How does an antibody grip a surface crowded with negative charge? Our site on the bacterial transcriptional regulator MraZ spans helices, strands and loops, mixing carboxylates with a few hydrophobic side chains. Burying those charges costs water contacts that a binder has to repay.

The target: MLMLTGEYEHTVDGKGRLFVTNKLRSQIDSEEYGSDFYLVLGANGILCLYPEKCFKKIALAGAPGTAAPDEAVAFERLSFALASKVELDRQGRLLLGDKIRRRARLSDSITLVGARDHIEVWNTEDWEQYLADNLAQYQQQMMQARKSVLQNESRELDL

The starting antibody Fv: VH: QVQLQQPGAELVKPGASVKLSCKASGYTFTRFYMHWVKQRPGRGLEWIGRISSFAGIAKYNEKFKSKATLTVDKPSSTAYMQLSSLTSEDSAVYYCARADPRTTLPLDYWGQGTTLTVSS VL: QAVVTQESALTTSPGETVTLTCRSSTGTEDDGHLVNWVQEKPDHLFTGLIGGTSNRIPGVPARFSGSLIGDKAALTITGAQTEDEAIYFCALRLDFFQVFGGGTKLTVL

Structure prediction before any mutation:
Amino acid sequence: MLMLTGEYEHTVDGKGRLFVTNKLRSQIDSEEYGSDFYLVLGANGILCLYPEKCFKKIALAGAPGTAAPDEAVAFERLSFALASKVELDRQGRLLLGDKIRRRARLSDSITLVGARDHIEVWNTEDWEQYLADNLAQYQQQMMQARKSVLQNESRELDL
Amino acid sequence: QVQLQQPGAELVKPGASVKLSCKASGYTFTRFYMHWVKQRPGRGLEWIGRISSFAGIAKYNEKFKSKATLTVDKPSSTAYMQLSSLTSEDSAVYYCARADPRTTLPLDYWGQGTTLTVSS
Amino acid sequence: QAVVTQESALTTSPGETVTLTCRSSTGTEDDGHLVNWVQEKPDHLFTGLIGGTSNRIPGVPARFSGSLIGDKAALTITGAQTEDEAIYFCALRLDFFQVFGGGTKLTVL
């Protein structure tokens, strides 16, 4: 089961390569999910790295067949046209092609974000802005979740 | 004209704290990182950390994580580094330097440095 | 932790081409690591020269160029001038942090 977590700042090097840290790679069982990735432009315009066999499972499960609505076929067409398999080199780096980097508007400074079953590729500037805009709300939601757990614990003890 | 203005010198006692300033001008402060660098004779340059002036998020060299605290004040376009629990090992010249987050992140413009002397 | 090594001192003459090198303990191949170069002149006057190994910062004279040569980063000054007498630091960029070399003192006689 994939449980990709953490944030990891990296630099796209002068050859367009991105290091996928061992801290992320060690969270992926290569026997179960493969050693390589599919690079996909996500619906929110953020590049995603799916472990190879995870992407294949998603693609096969979502295959609409011959009766799919025109909108689903158009979405599937772009989803696969904009996806590419990327292989790690011996040092754990992926080559990001110029075209996909331009489409995603990637800078040289990026942050890899674990998103449970895939990795998101953010410009670090955009990721830090996202944190600045959203971290307080997240912390409030966590405080409310803890309140609910403590209240449920108290009710169980009273029973 | 891009400028990073730092006080020339600070004299402090061991065990105290100091807050070093770096006032930026000639560019949009909130579009850049500010880095901090330590220079001691015979020890070269040591990178301390950086702060995004747009998000207020700091990242540190592990060596300095318990020593330095980076902050920014956006209205005054000023970056700060607080150094705590000062010892003679903290006597050095401290620079602020700017980096563009959208390029190769070179330290293109530097302050002239603040000479910190920790003396009893 | 990476150690970055530079020549401690080099001497050149006006008009000559001189190359300063920068080598990382962690890299023996072209890893594409990004190397920055900075110049220190007297009274702690630092200026950036090169970012991203080879990208000249705007306003830096064209005689300065950066490159990779084997497992080293190189700063080349083509047609050195007397005002190029300075200390030159390279910095290896490792994601969000930088590791500086010890600096090369360039003398122009």

Every structure and binding outcome here is computed, and none is measured. H: and L: mark the heavy and light chains, each numbered sequentially, and target residues have no prefix. We compare each mutant with the parent sequence, the best design so far.

## Mutant 1

If H:R50D/H:K59S/H:T104A goes ahead, the parent sequence is predicted to remain far the better binder. The mutant finds no reliable pose. In the parent, H:R50 forms salt bridges with E9 and E128, and H:K59 with E9, while H:T104 only grazes D108. Removing two positive charges and adding an acid plausibly suits these glutamates badly.

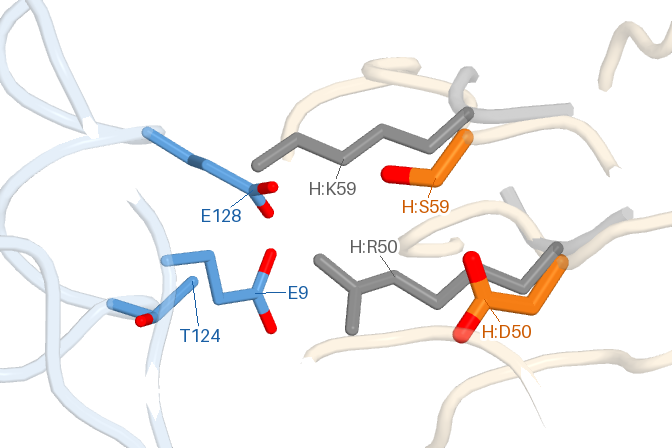
H:R50D/H:K59S overlaid on the parent pose near E9 and E128, with old side chains gray, new ones orange and target residues blue. Each close-up shows one of several predicted models, with close polar atoms joined by dashes; the discussion ignores those that don't recur across predictions.

## Mutant 2

Next comes H:A55G/H:L105V/L:G32Q, with a strongly unfavorable predicted effect on binding. No convincing complex emerges. H:A55 packs against E128 in the parent, and the other two make only glancing contacts. Glutamine may crowd the place where glycine fits, but we cannot separate the mutations.

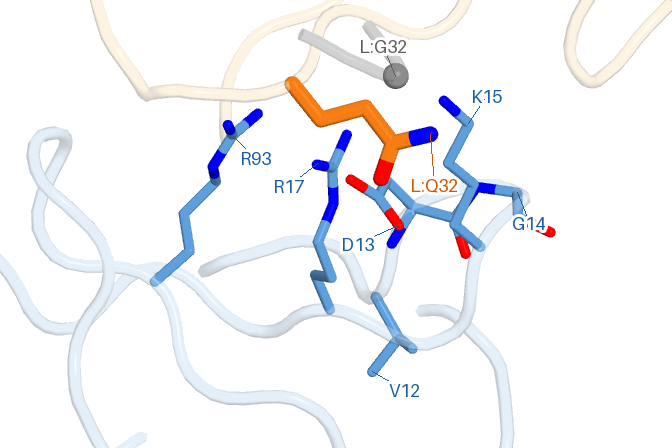
L:G32Q overlaid on the parent pose near D13, G14 and R17.

## Mutant 3

For H:S52L/L:G32F/L:D95R, the prediction is a major setback, with the pose unresolved. In the parent, H:S52 hydrogen-bonds to E128, and L:D95 to H10 and the T11 backbone. All three replacements are bulkier, so crowding is one possibility.

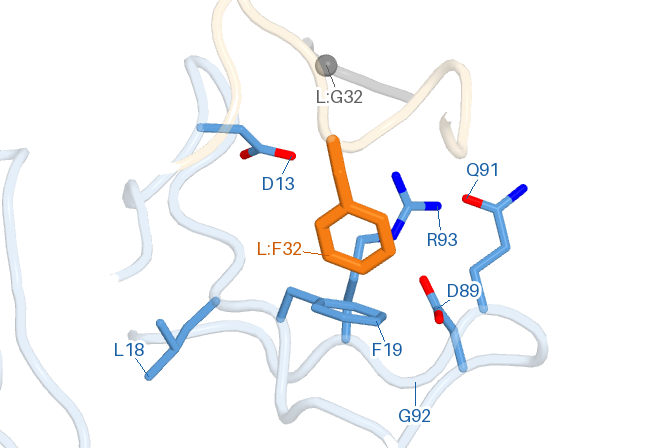
L:G32F overlaid on the parent pose near D13, F19 and R93.

## Mutant 4

Given L:D30S/L:D31A/L:F96L, the antibody is expected to bind much worse. Its placement becomes uncertain. The parent's two CDR-L1 aspartates pair with K15 and R93, and L:F96 rests against E9. Losing both acids while shrinking that side chain may be too much at once.

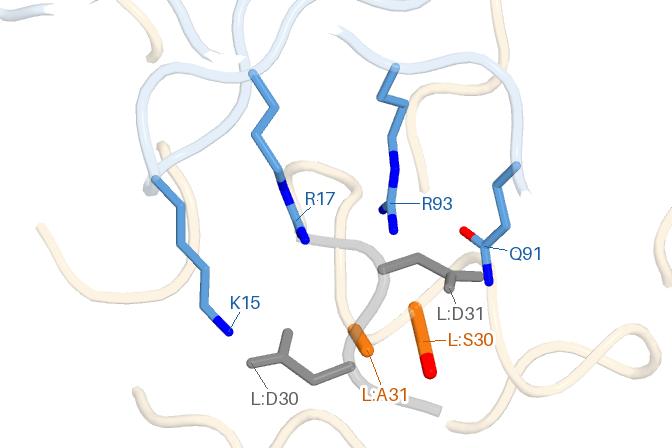
L:D30S/L:D31A overlaid on the parent pose near K15, R17 and R93.

## Mutant 5

Versus the parent, H:R102D/H:L105V is predicted to bind far worse. We get no dependable pose. The parent's H:R102, in CDR-H3, lies against E125, so aspartate would plausibly be repelled there. H:L105 only brushes S109.

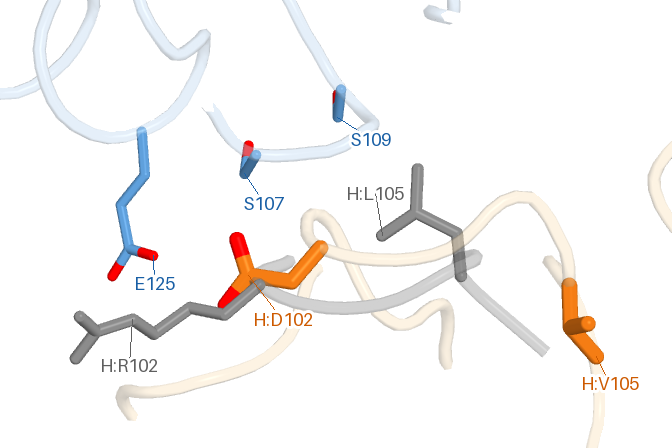
H:R102D/H:L105V with S107, S109 and E125.

## Mutant 6

The predicted effect of H:A55R/L:D30W/L:D31L is a large reduction in binding, without a settled pose. Arginine might seem to suit E128, but it needs far more room than the alanine packed there. Meanwhile, hydrophobic side chains cannot replace the salt bridges to K15 and R93.

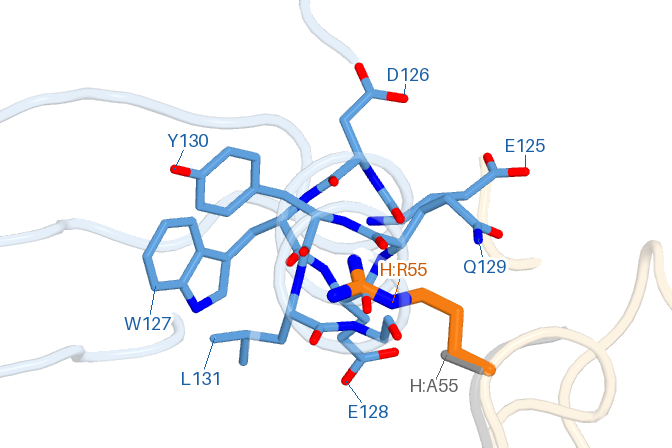
H:A55R overlaid on the parent pose near E128, Q129 and A132.

## Mutant 7

If we make H:F54M/L:D31S/L:D95Y, the parent is expected to stay far ahead. The mutant cannot be placed reliably. It gives up the ring against E125, the acid paired with R93 and the aspartate bonded to H10, and we cannot tell which matters most.

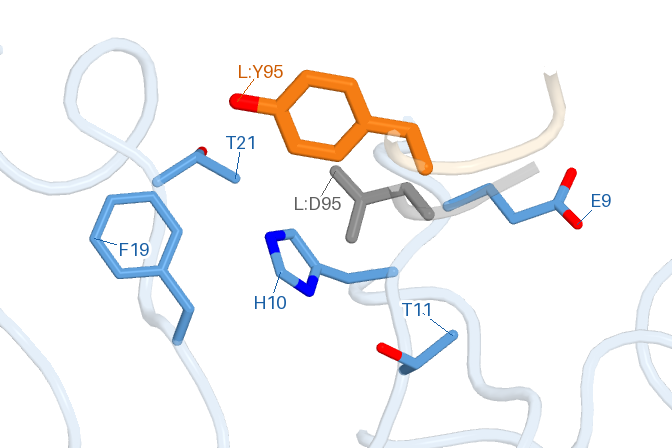
L:D95Y with E9, H10 and T11.

## Mutant 8

H:Y33H/L:F96Q comes out as highly unfavorable for predicted binding. The docking is again uncertain. Histidine may be too short for the hydrogen bond from H:Y33 to E128, and glutamine removes the ring beside E9.

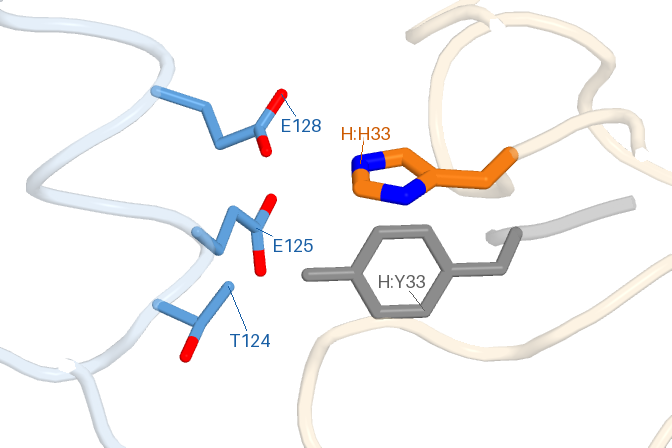
H:Y33H with T124, E125 and E128.

## Mutant 9

In summary, H:T103S/L:D30E/L:R93S is a severe predicted setback, leaving no trustworthy pose. L:D30E keeps the charge that pairs with K15, and the other two positions hardly meet the target in the parent. These contacts do not explain so large a loss.

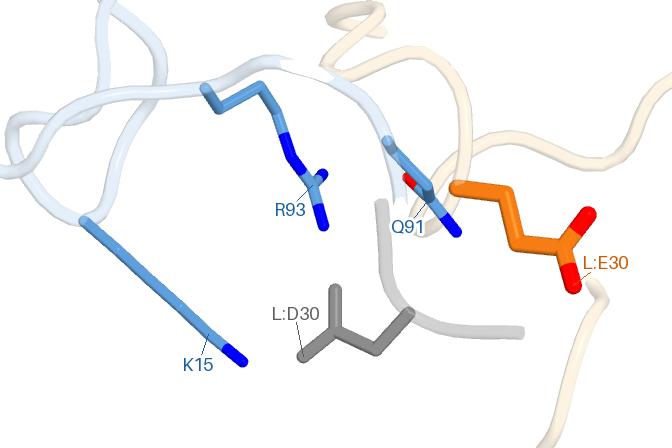
L:D30E overlaid on the parent pose near K15, Q91 and R93.

## Mutant 10

With H:T104E/H:L105D, the antibody is predicted to bind worse. Where threonine grazes D108, glutamate now sets like charges close together, probably at a cost. H:D105 finds no steady partner. L:D30 gains a salt bridge with R17, but hydrogen bonds from H:S52 to E128 and L:D31 to R17 disappear.

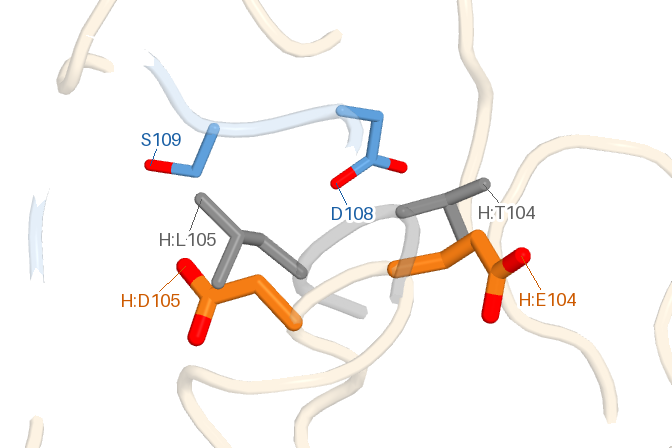
H:T104E/H:L105D with D108 and S109.

## Mutant 11

Against the parent, H:S52P/H:L105F/L:D31A is predicted to bind better, and we carry all three forward. Proline surrenders the hydrogen bond to E128, alanine loses R17 and R93, and phenylalanine has no steady contact. H:Y33 and H:A55 also let go of E128.

So where is the gain? The pose shifts: H:F54 moves from E125 to E128, H:I57 packs against L135, and H:K59 pairs with E7. The new seating probably outweighs the losses. Notice that L:D31A also appears in mutant 4, so its company matters.

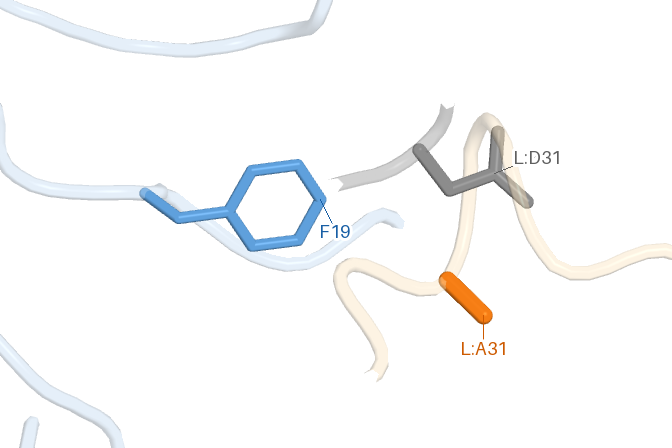
L:D31A near F19, with the old binder overlaid on the new pose.

## Mutant 12

H:F54V/L:R93K sharply reduces predicted binding and leaves the pose in doubt. In our new parent, H:F54 covers E128 and Q129, and L:R93 forms a salt bridge with E9. Lysine keeps that charge, whereas valine offers much less packing surface, making it the likelier cause.

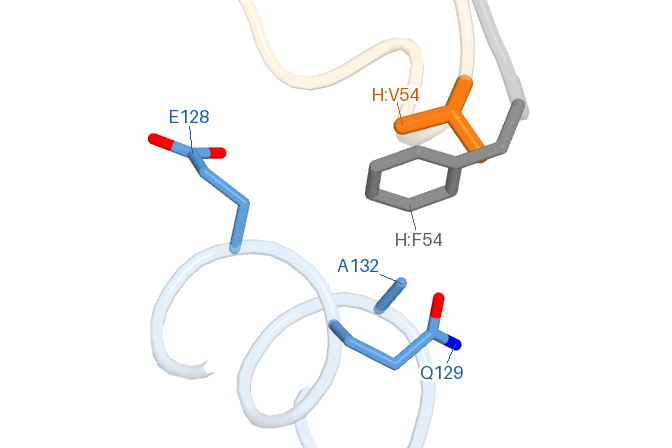
H:F54V with E128, Q129 and A132.

## Mutant 13

If L:H33V/L:R93K/L:F97L goes ahead, the parent is predicted to be outperformed, so this becomes the parent sequence. Lysine preserves the bridge to E9, which strengthens our suspicion of H:F54V. L:V33 now brushes H10, and position L:97 still has no steady contact.

Elsewhere, H:Y33 regains its hydrogen bond to E128, and L:A31 gains a backbone hydrogen bond to H10 and packing against F19, while H:K59 loses a bridge to E128. No single mutation can take the credit.

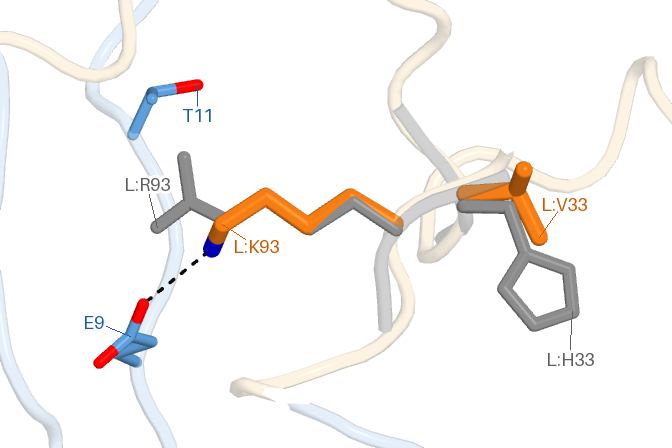
L:H33V/L:R93K with E9 and T11.

## Mutant 14

L:A31Y/L:V33F/L:K93R is roughly neutral for predicted binding, and we keep the parent. Tyrosine retains the backbone bond to H10 but trades packing against F19, Q91 and R93 for K23. L:F33 has no steady contact, and arginine still pairs with E9. A backbone bond from L:D30 to N22 appears as one from L:G32 to H10 goes, so the exchanges seem to cancel.

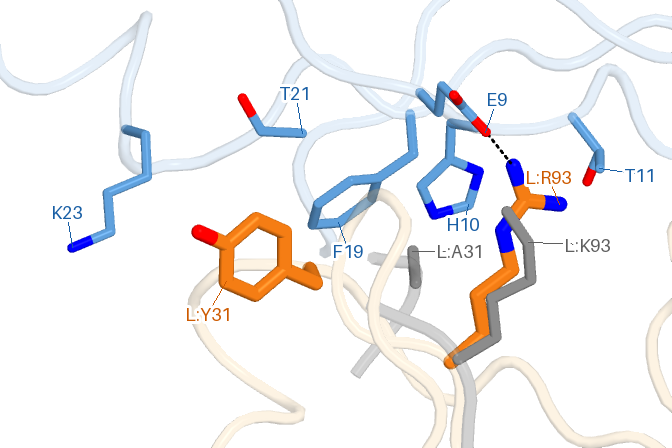
L:A31Y/L:K93R near E9, F19 and K23, with the old binder overlaid on the new pose.

## Mutant 15

For H:P106V/L:F96Y, the prediction is an improvement, and we adopt both. Position H:106 makes no steady contact before or after, and either ring at L:96 only skims E9. However, H:K59 recovers its bridge to E128, and H:R102 gains a backbone-to-backbone hydrogen bond with D108. H:P101 loses its bond to S109, and packing against E125 and T11 diminishes. Perhaps removing proline lets CDR-H3 settle differently.

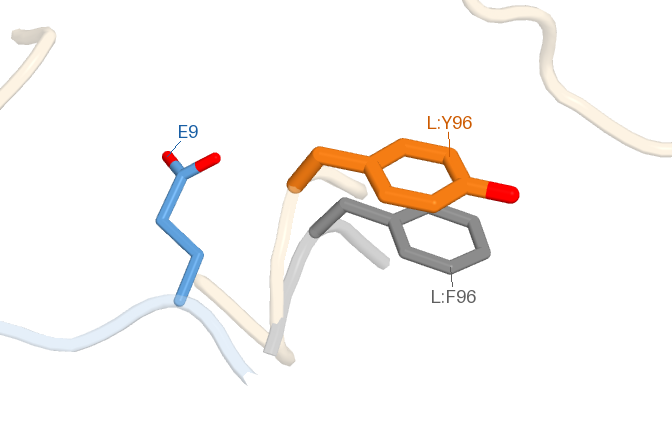
L:F96Y with E9.

## Mutant 16

Given H:R102N/L:K93R, the antibody is expected to bind far worse. The parent's H:R102 pairs with E125 and bonds backbone to backbone with D108 and S109, whereas asparagine only grazes S107 and S109. The bridge from H:K59 to E128 also goes. Arginine at L:93 keeps E9, as in mutant 14, so H:R102N is the probable cause.

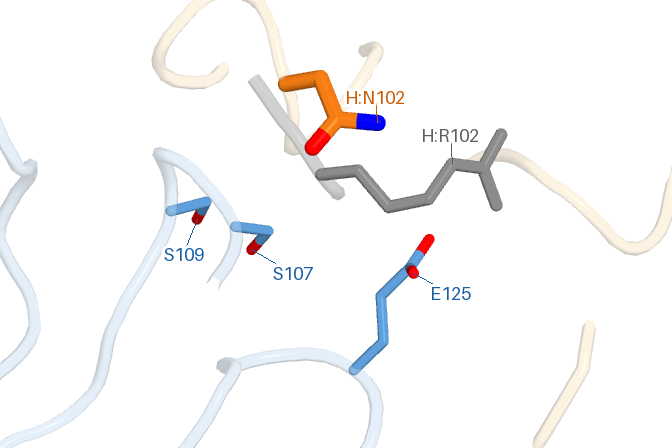
H:R102N with S107, S109 and E125.

## What the predictions favor

Mutant 15 is our best design, predicted to bind far better than the start, with a confidently modelled interface. It carries H:S52P/H:L105F/H:P106V and L:D31A/L:H33V/L:R93K/L:F96Y/L:F97L.

Its sequence: VH: QVQLQQPGAELVKPGASVKLSCKASGYTFTRFYMHWVKQRPGRGLEWIGRIPSFAGIAKYNEKFKSKATLTVDKPSSTAYMQLSSLTSEDSAVYYCARADPRTTFVLDYWGQGTTLTVSS VL: QAVVTQESALTTSPGETVTLTCRSSTGTEDAGVLVNWVQEKPDHLFTGLIGGTSNRIPGVPARFSGSLIGDKAALTITGAQTEDEAIYFCALKLDYLQVFGGGTKLTVL

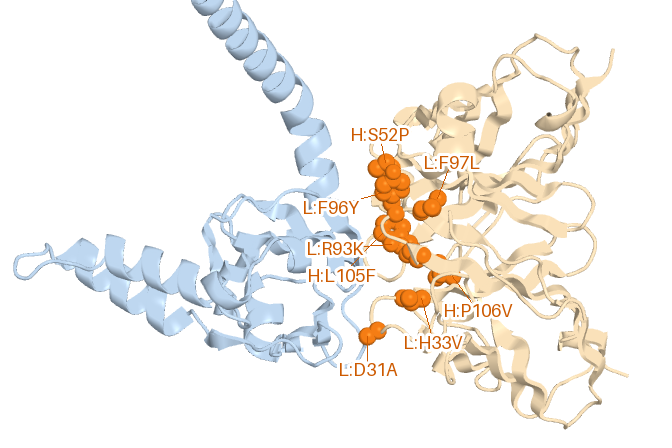
The final complex, with the target pale blue, the binder pale orange and side chains that differ from the start as orange spheres.

The predictions favor positive charges facing the glutamates: H:R50 for E9 and E128, H:K59 for E7 and E128, H:R102 for E125, and lysine or arginine at L:93 for E9. Around them, they favor a tyrosine at H:33 bonding to E128, aromatic packing from H:F54 and H:F105, and hydrophobic H:I57 against L131, A132 and L135. Backbone hydrogen bonds from H:R102 to D108 and S109, and from L:G32 to H10, complete the fit.

They disfavor removing those positive charges, adding acids to CDR-H3, shrinking H:F54 or enlarging L:G32, although each lesson rests on combined mutations. The starting salt bridge from L:D31, by contrast, appears dispensable when the whole interface can reseat.